# A helical minibinder at the strands of a Xanthomonas adhesin

An aspartate sits where a loop runs into a strand on the target, an adhesin from Xanthomonas, possibly represented here by a single domain. The site around it is mostly strands, carrying acidic, basic and aromatic side chains. The starting design, a 74-residue minibinder, laid two helices across this surface. All structures and effects came from comparing computed models, and nothing was measured.

Target sequence: MKIYKKSVVACALFSIAGAGNCGIGENSWFFMPLEKVTYDFTAGEEHMGLETGCDFFAPGNIFFAITYSGTPAAEKRVYVETDDPRNVTYDKAAKTFYVTNPKRMAIGLPYGGTYTIKNRSLATIKGTNCDAGFY

Starting design: SEEEEEIIEELIKLLRYVAVRSEDRKVRKMAFKVLIEVRYKGLSLKETKERVRELMKYVKDEKIKEEMERKLAL

Predicted starting complex, target first:
Amino acid sequence: MKIYKKSVVACALFSIAGAGNCGIGENSWFFMPLEKVTYDFTAGEEHMGLETGCDFFAPGNIFFAITYSGTPAAEKRVYVETDDPRNVTYDKAAKTFYVTNPKRMAIGLPYGGTYTIKNRSLATIKGTNCDAGFY
Amino acid sequence: SEEEEEIIEELIKLLRYVAVRSEDRKVRKMAFKVLIEVRYKGLSLKETKERVRELMKYVKDEKIKEEMERKLAL
């Protein structure tokens, strides 16, 4: 499975500071400090959305913001879920989910929307044991 | 029917819950796989419940199992 029409080759070379567009991978996530990655699922085939989830084992200070924009149908289906629902807050006006220190997280980024995922922390965030499917 | 679609949506929410809350990685992967299948193939209510029942056989967490039983009763 190709990871979402993005080049993720730079993620494999963790030595390049500020290269910095790793994001969601097939088997792992990798976000440099303060890195922001945008996924545009508004063009192309109608079934090109993404559902993915990972484990996170970093010692504290994992902070994500997931902002979305799209058709009403896509916005109704977008989701961010974690192992503890207290780790997610939702700002409806900003169309943003804020995530704090998840142990496990799953997200749905349906076709018809544009999605920005930001690492709000000053540490690298790595997700492992990931699963993903296009829809 | 509209009522069946609403129940399918509740089962989808259940699958997300299992996919993030189970401490068993195999169960989480199975839940994610079912979730994708339900959405991709547009499974009927009957088919969706069948997949959830199969998944439940591997769930050892009693709290998760109780939630699964509750949703299957819809």

Each mutant was made from, and compared with, the best design so far, called the working design.

## The loops at Asp131 and Asp83

The first mutant was S22Y/K29Y. Binder Ser22, in the loop between the helices, only grazed target Arg104, while Lys29 on helix 2 lay against target Asp131 in a salt bridge. Following these edits, the binder was predicted to bind more weakly, and both were dropped. The model could not place it with confidence. Losing the charge pair may have hurt, but so may a bulky ring in the loop.

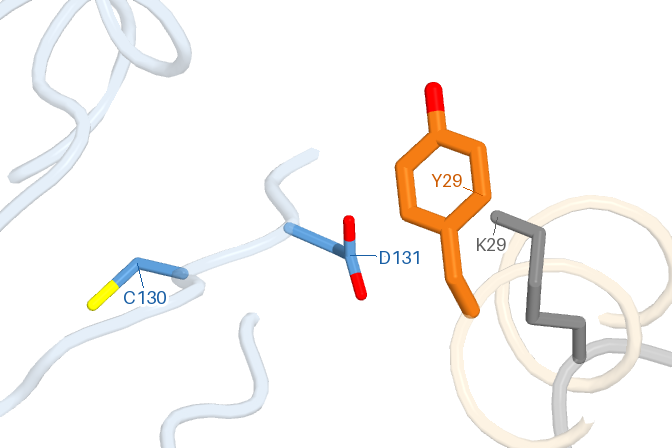
K29Y beside target Cys130 and Asp131, with the old side chain in gray, the new one in orange and target residues in blue. In every panel, a dashed line is a polar contact in that particular model; a bond that most other predictions lack is treated as absent in the text.

R21S shortened a helix 1 arginine that hydrogen-bonded to the backbone of target Asp83 and rested on Pro85. The computed binding outlook was negative, so Arg21 stayed. Again no reliable pose emerged. Serine was probably too short to replace the arginine's reach to this edge of the site.

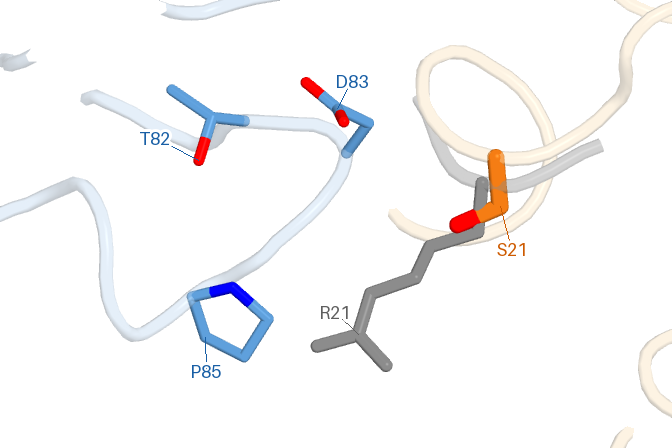
R21S with target Thr82, Asp83 and Pro85.

## Helix 2 along Glu51 and Tyr135

Y40K replaced a helix 2 tyrosine that lay against target Tyr135. Introduced into the working design, it produced a gain in predicted binding and was kept. The lysine merely brushed target Phe134, so the contacts did not explain the gain. Perhaps a flexible side chain was easier to accommodate than a ring.

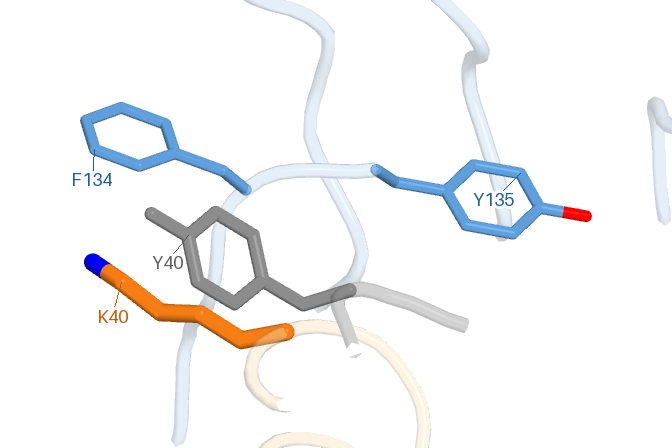
Y40K with target Phe134 and Tyr135.

Next came F32M, at a phenylalanine in the middle of helix 2 that covered target Glu51, Thr52, Asp131 and Ala132. It tended to leave modelled binding alone and was not adopted. Methionine held on to Thr52 and Asp131, while binder Ile36 picked up Ala132. Nonpolar bulk apparently served here without being aromatic.

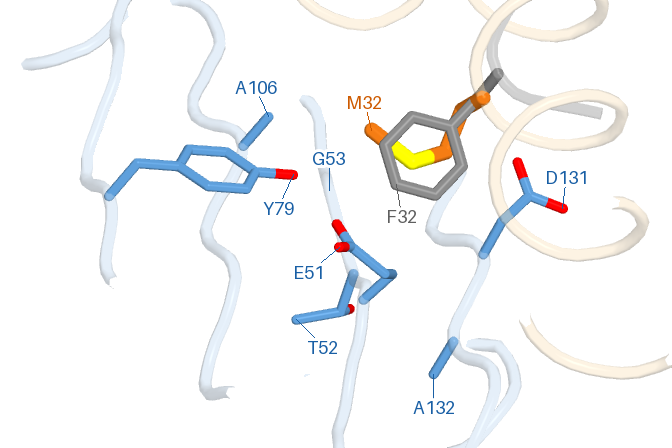
F32M among target Glu51, Thr52, Asp131, Ala132 and their neighbors.

R39K changed a helix 2 arginine that paired with target Glu51 and touched Tyr135, close to the like charge of target Arg77. With it installed, the design was predicted to be an equivalent binder, and Arg39 remained. Lysine kept the salt bridge and added a hydrogen bond to Tyr135, while binder Leu35 lost touch with Glu51. Either cation seemed adequate.

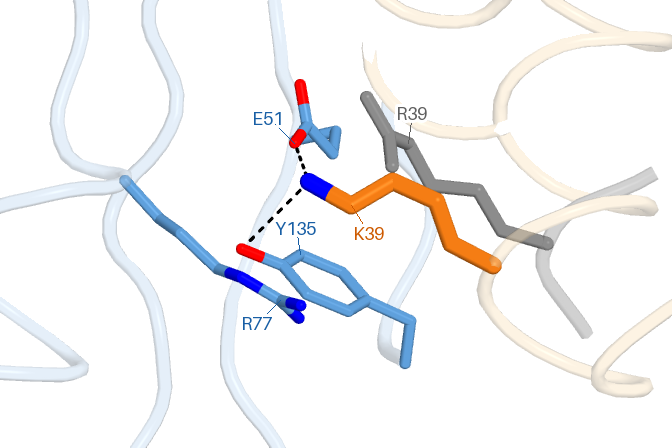
R39K with target Glu51, Arg77 and Tyr135.

## Both helices over the strands

R16N altered a helix 1 arginine that lay across target Tyr79 and Glu81, forming a salt bridge with the latter. Predicted binding by this mutant trailed that of the working design by a wide margin, and it was discarded. Its placement on the target was uncertain. Asparagine, short and neutral, probably could neither cover the ring nor complement the acid.

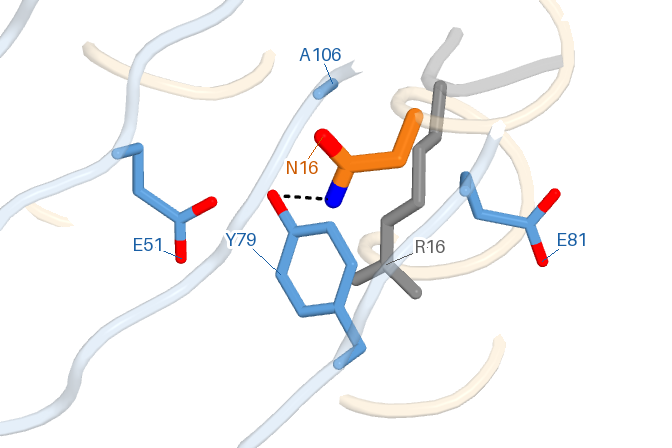
R16N with target Glu51, Tyr79, Glu81 and Ala106.

I12R/F32M/R39K combined two earlier edits with one at binder Ile12, a helix 1 residue with no steady target contact. Phe32 still covered the patch around target Thr52, and Arg39 still paired with Glu51. Following these edits, the binder was expected to bind more strongly, and all three were carried forward.

Arg12 came near target Arg77, Met32 touched Glu51, Thr52 and Asp131, and Lys39 lay on Tyr135 without the salt bridge. Elsewhere, binder Val20 reached target Met105 and Lys33 paired with Asp131. Since the other edits had each been neutral, I12R was a plausible contributor, but it was not tested alone, and its nearness to another cation explained no gain.

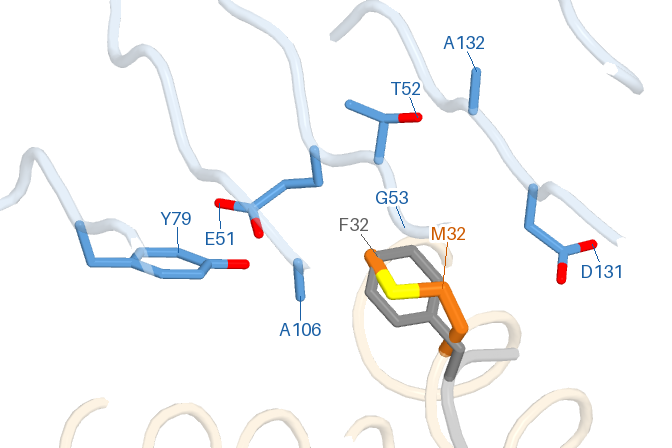
F32M among target Glu51, Thr52, Gly53, Asp131 and their neighbors.

K39R reversed one of those edits, at a lysine that touched target Tyr135 near Arg77. The predicted binding outlook was neutral, and Lys39 stayed. Arginine recovered the Glu51 salt bridge but remained close to Arg77. Attraction and repulsion may have offset each other, and once more the two cations looked interchangeable.

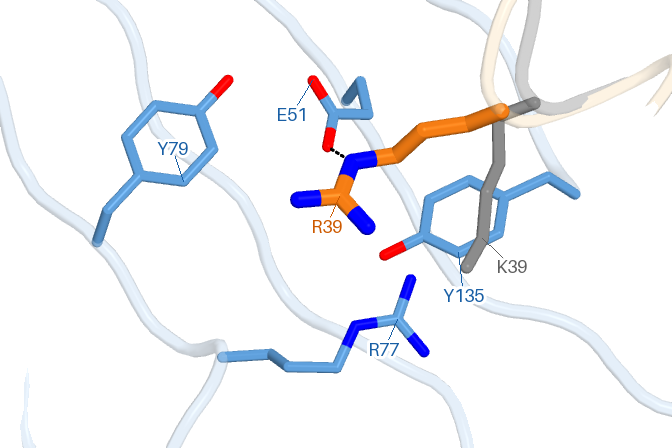
K39R with target Glu51, Arg77, Tyr79 and Tyr135.

V20I added a methylene group to a helix 1 valine nestled among target Thr82, Asp83, Met105 and Ala106, its backbone hydrogen-bonded to Arg104. Introduced into the working design, the edit produced a large loss in computed binding and was rejected.

Isoleucine kept the hydrogen bond but exchanged Met105 for Glu81. Binder Arg16 gained a salt bridge to Glu81, while Arg21 lost its packing on Asp83 and Met32 left Glu51. The spot was probably a close fit, where even a little extra bulk shifted both helices.

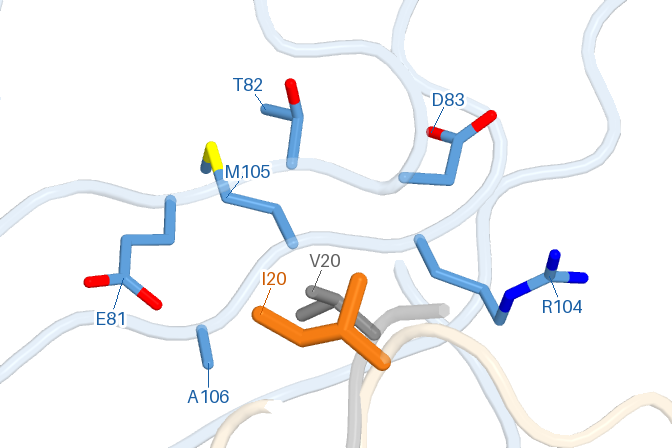
V20I among target Glu81, Thr82, Asp83, Arg104, Met105 and Ala106.

## Helix 2 and the stretch from Asn129 to Gly133

K33R/V34I changed adjacent binder residues. Lys33 lay against target Asp131 in a salt bridge, and Val34 had no lasting contact. The pair tended to improve predicted binding and joined the working design.

Arg33 kept the same contacts, and Ile34 stayed clear of the target. Binder Lys29 gained a hydrogen bond to the Asn129 backbone, Arg12 moved away from Arg77, and Arg16 lost its packing on Glu81. Arginine's broad charged tip may have suited the aspartate, or isoleucine may have steadied the helix. The two effects were not separated.

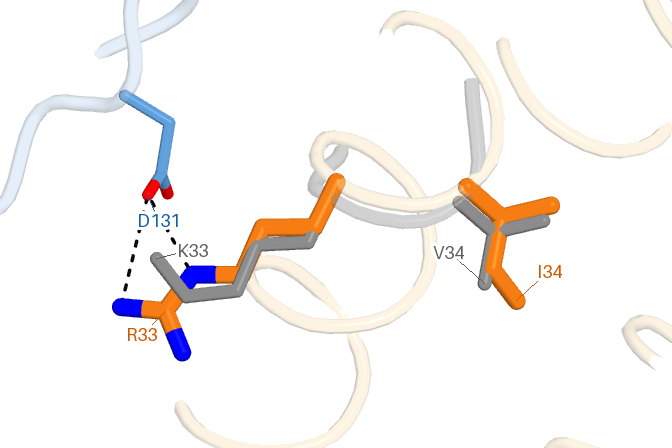
K33R/V34I with target Asp131.

I36S put a small polar group in place of an isoleucine that spanned target Asp131, Ala132 and Gly133. With it installed, the design was modelled as a far inferior binder, so Ile36 was retained.

Serine touched only Gly133. Binder Lys29 lost its bond to Asn129, Arg33 its packing on Asp131 and Val20 its contact with Glu81, although Arg16 reached Glu81 and Arg25 bonded to Asn129. Alanine and glycine offer little side chain, so the binder likely had to supply the bulk to fill this space.

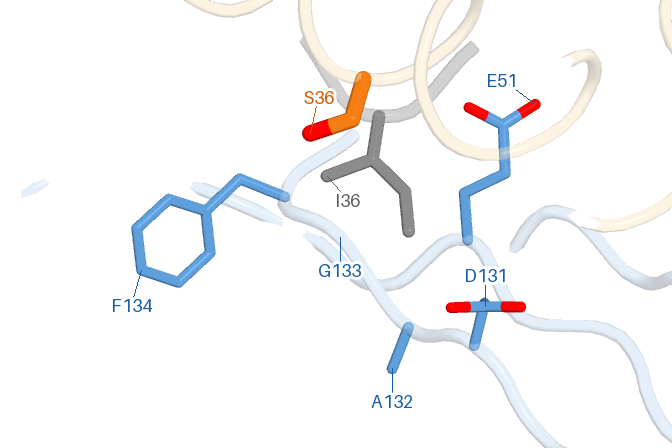
I36S with target Asp131, Ala132, Gly133 and their neighbors.

K29V/R33L made two basic binder residues hydrophobic. Both had formed salt bridges with target Asp131, and Lys29 also hydrogen-bonded to the backbones of Asn129 and Cys130. Predicted binding by this mutant fell far behind that of the working design, and neither edit was kept. No dependable pose was found. Together the edits probably left the aspartate without a charged partner, though their separate costs were unknown.

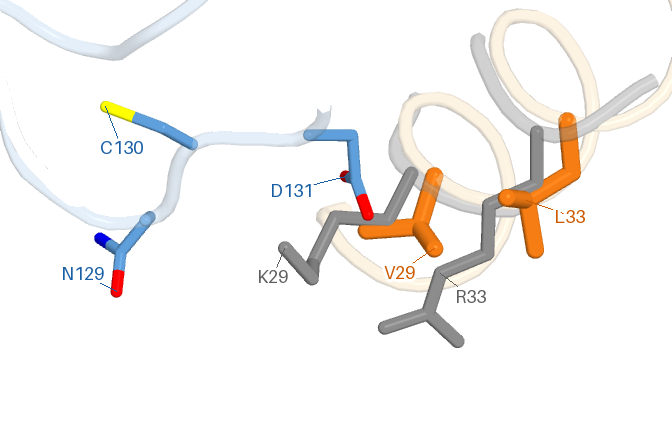
K29V/R33L with target Asn129, Cys130 and Asp131.

## The acids Asp55 and Glu51

R25D/L35K changed the charge at two helix 2 positions. Arg25 rested on target Asn129, and Leu35 only skimmed Glu51 and Tyr79. Following these edits, the binder was predicted to bind much more weakly, and both were set aside.

Lys35 made a salt bridge to Glu51 and a hydrogen bond to Tyr79, and binder Arg16 paired with Glu81. However, Asp25 sat near target Asp55, Val20 lost Asp83, and Lys29 lost its bond to Asn129. Repulsion between the aspartates was a likely cause, but a cost from Lys35 could not be excluded.

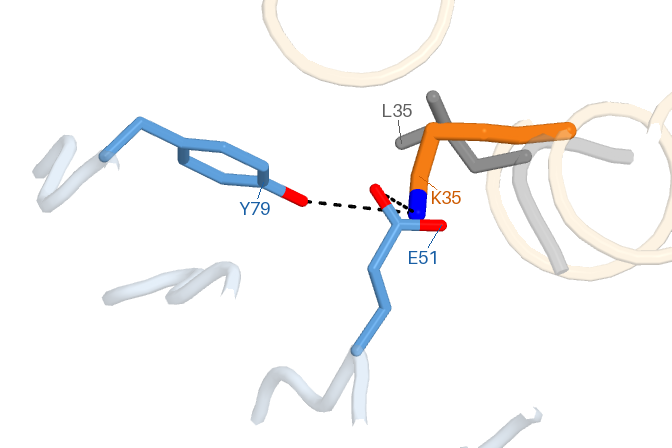
L35K with target Glu51 and Tyr79.

R12K exchanged cations at binder position 12, where the arginine by now formed a salt bridge with target Glu51. The modelled binding outlook was negative, and Arg12 stayed. Lysine made no consistent contact. Binder Lys39 took up Glu51 and bonded to Tyr135, and Arg16 touched Glu81, while Met32 lost Glu51. Arginine's longer reach seemed to matter here, beyond charge alone.

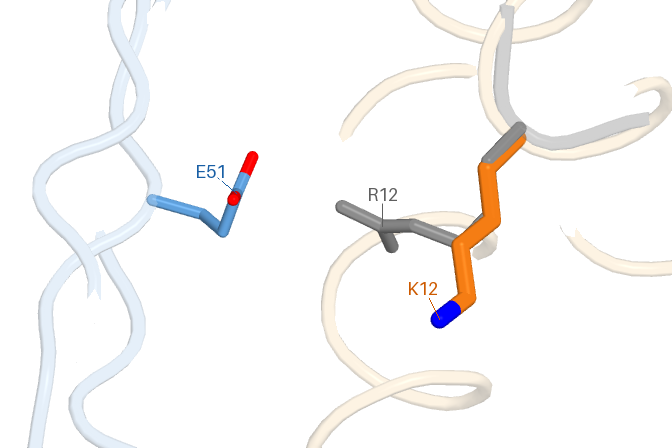
R12K with target Glu51.

## Helix 1 beside Glu81 and Asp83

R21Y placed a ring where the binder's arginine touched target Asp83 and Pro85 and hydrogen-bonded to the Asp83 backbone. Introduced into the working design, it produced a loss in predicted binding and was dropped. Tyrosine preserved the packing but not the hydrogen bond. Taken with the serine mutant, this suggested that the position needed both length and a charged, hydrogen-bonding tip.

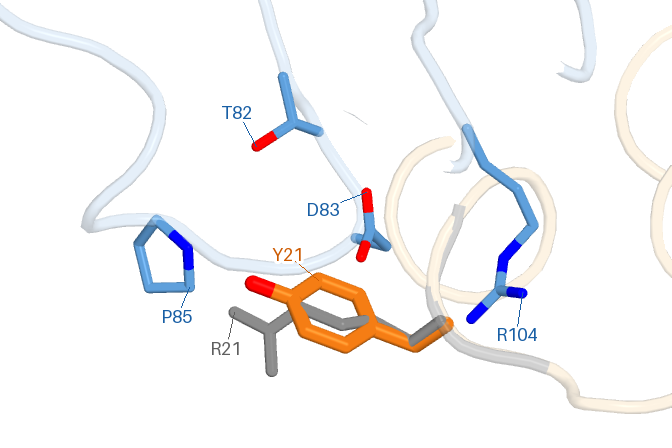
R21Y with target Thr82, Asp83, Pro85 and Arg104.

Y17R replaced a helix 1 tyrosine that had no steady contact with the target. It tended to improve computed binding and was kept. Arg17 itself only grazed target Glu81, but binder Arg16 settled against that glutamate, Arg21 formed a salt bridge with it, and Arg25 bonded to Asn129. Arg21 gave up its bond to the Asp83 backbone, and Lys29 its bond to Cys130. The benefit was probably indirect, through added positive charge and rearranged neighbors.

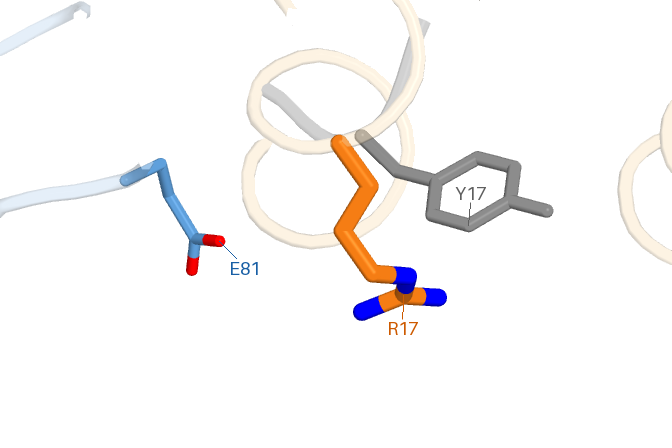
Y17R with target Glu81.

## What the target wants

The best design overall carried I12R/Y17R/F32M/K33R/V34I/R39K/Y40K. It was predicted to bind far better than the starting design, with a confidently modelled interface.

Final design: SEEEEEIIEELRKLLRRVAVRSEDRKVRKMAMRILIEVKKKGLSLKETKERVRELMKYVKDEKIKEEMERKLAL

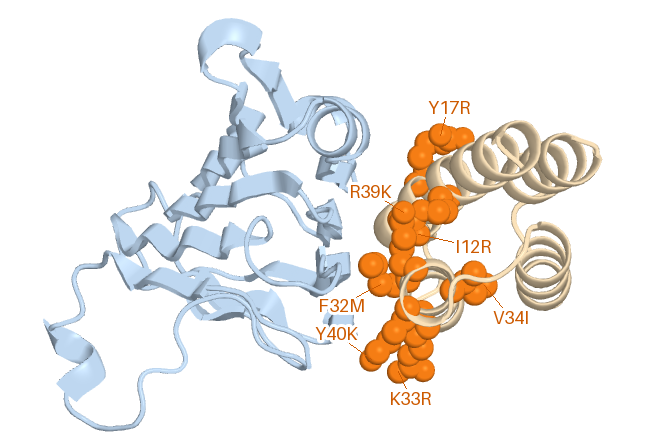
The whole final complex, with the target in pale blue, the binder in pale orange and the side chains that differ from the start as orange spheres.

The predictions favored long basic side chains facing the target's acids. On binder helix 1, that meant Arg12 at Glu51, Arg16 across Tyr79 and Glu81, and Arg21 reaching Glu81 and the Thr82 backbone, with Arg17 nearby. On helix 2, Lys29 and Arg33 shared Asp131, Arg25 bonded to Asn129, and the untested Arg28 paired with Asp55.

Among these charges, the models favored well-sized nonpolar residues: valine at binder position 20, isoleucine at 36, and methionine or phenylalanine at 32. Position 39 accepted either cation, and lysine was preferred to tyrosine at 40.

The predictions argued against enlarging Val20, shrinking Ile36, replacing the arginines at 12, 16 or 21, and removing both cations at Asp131. An acid near Asp55 also looked best avoided, though it was tried only alongside another edit.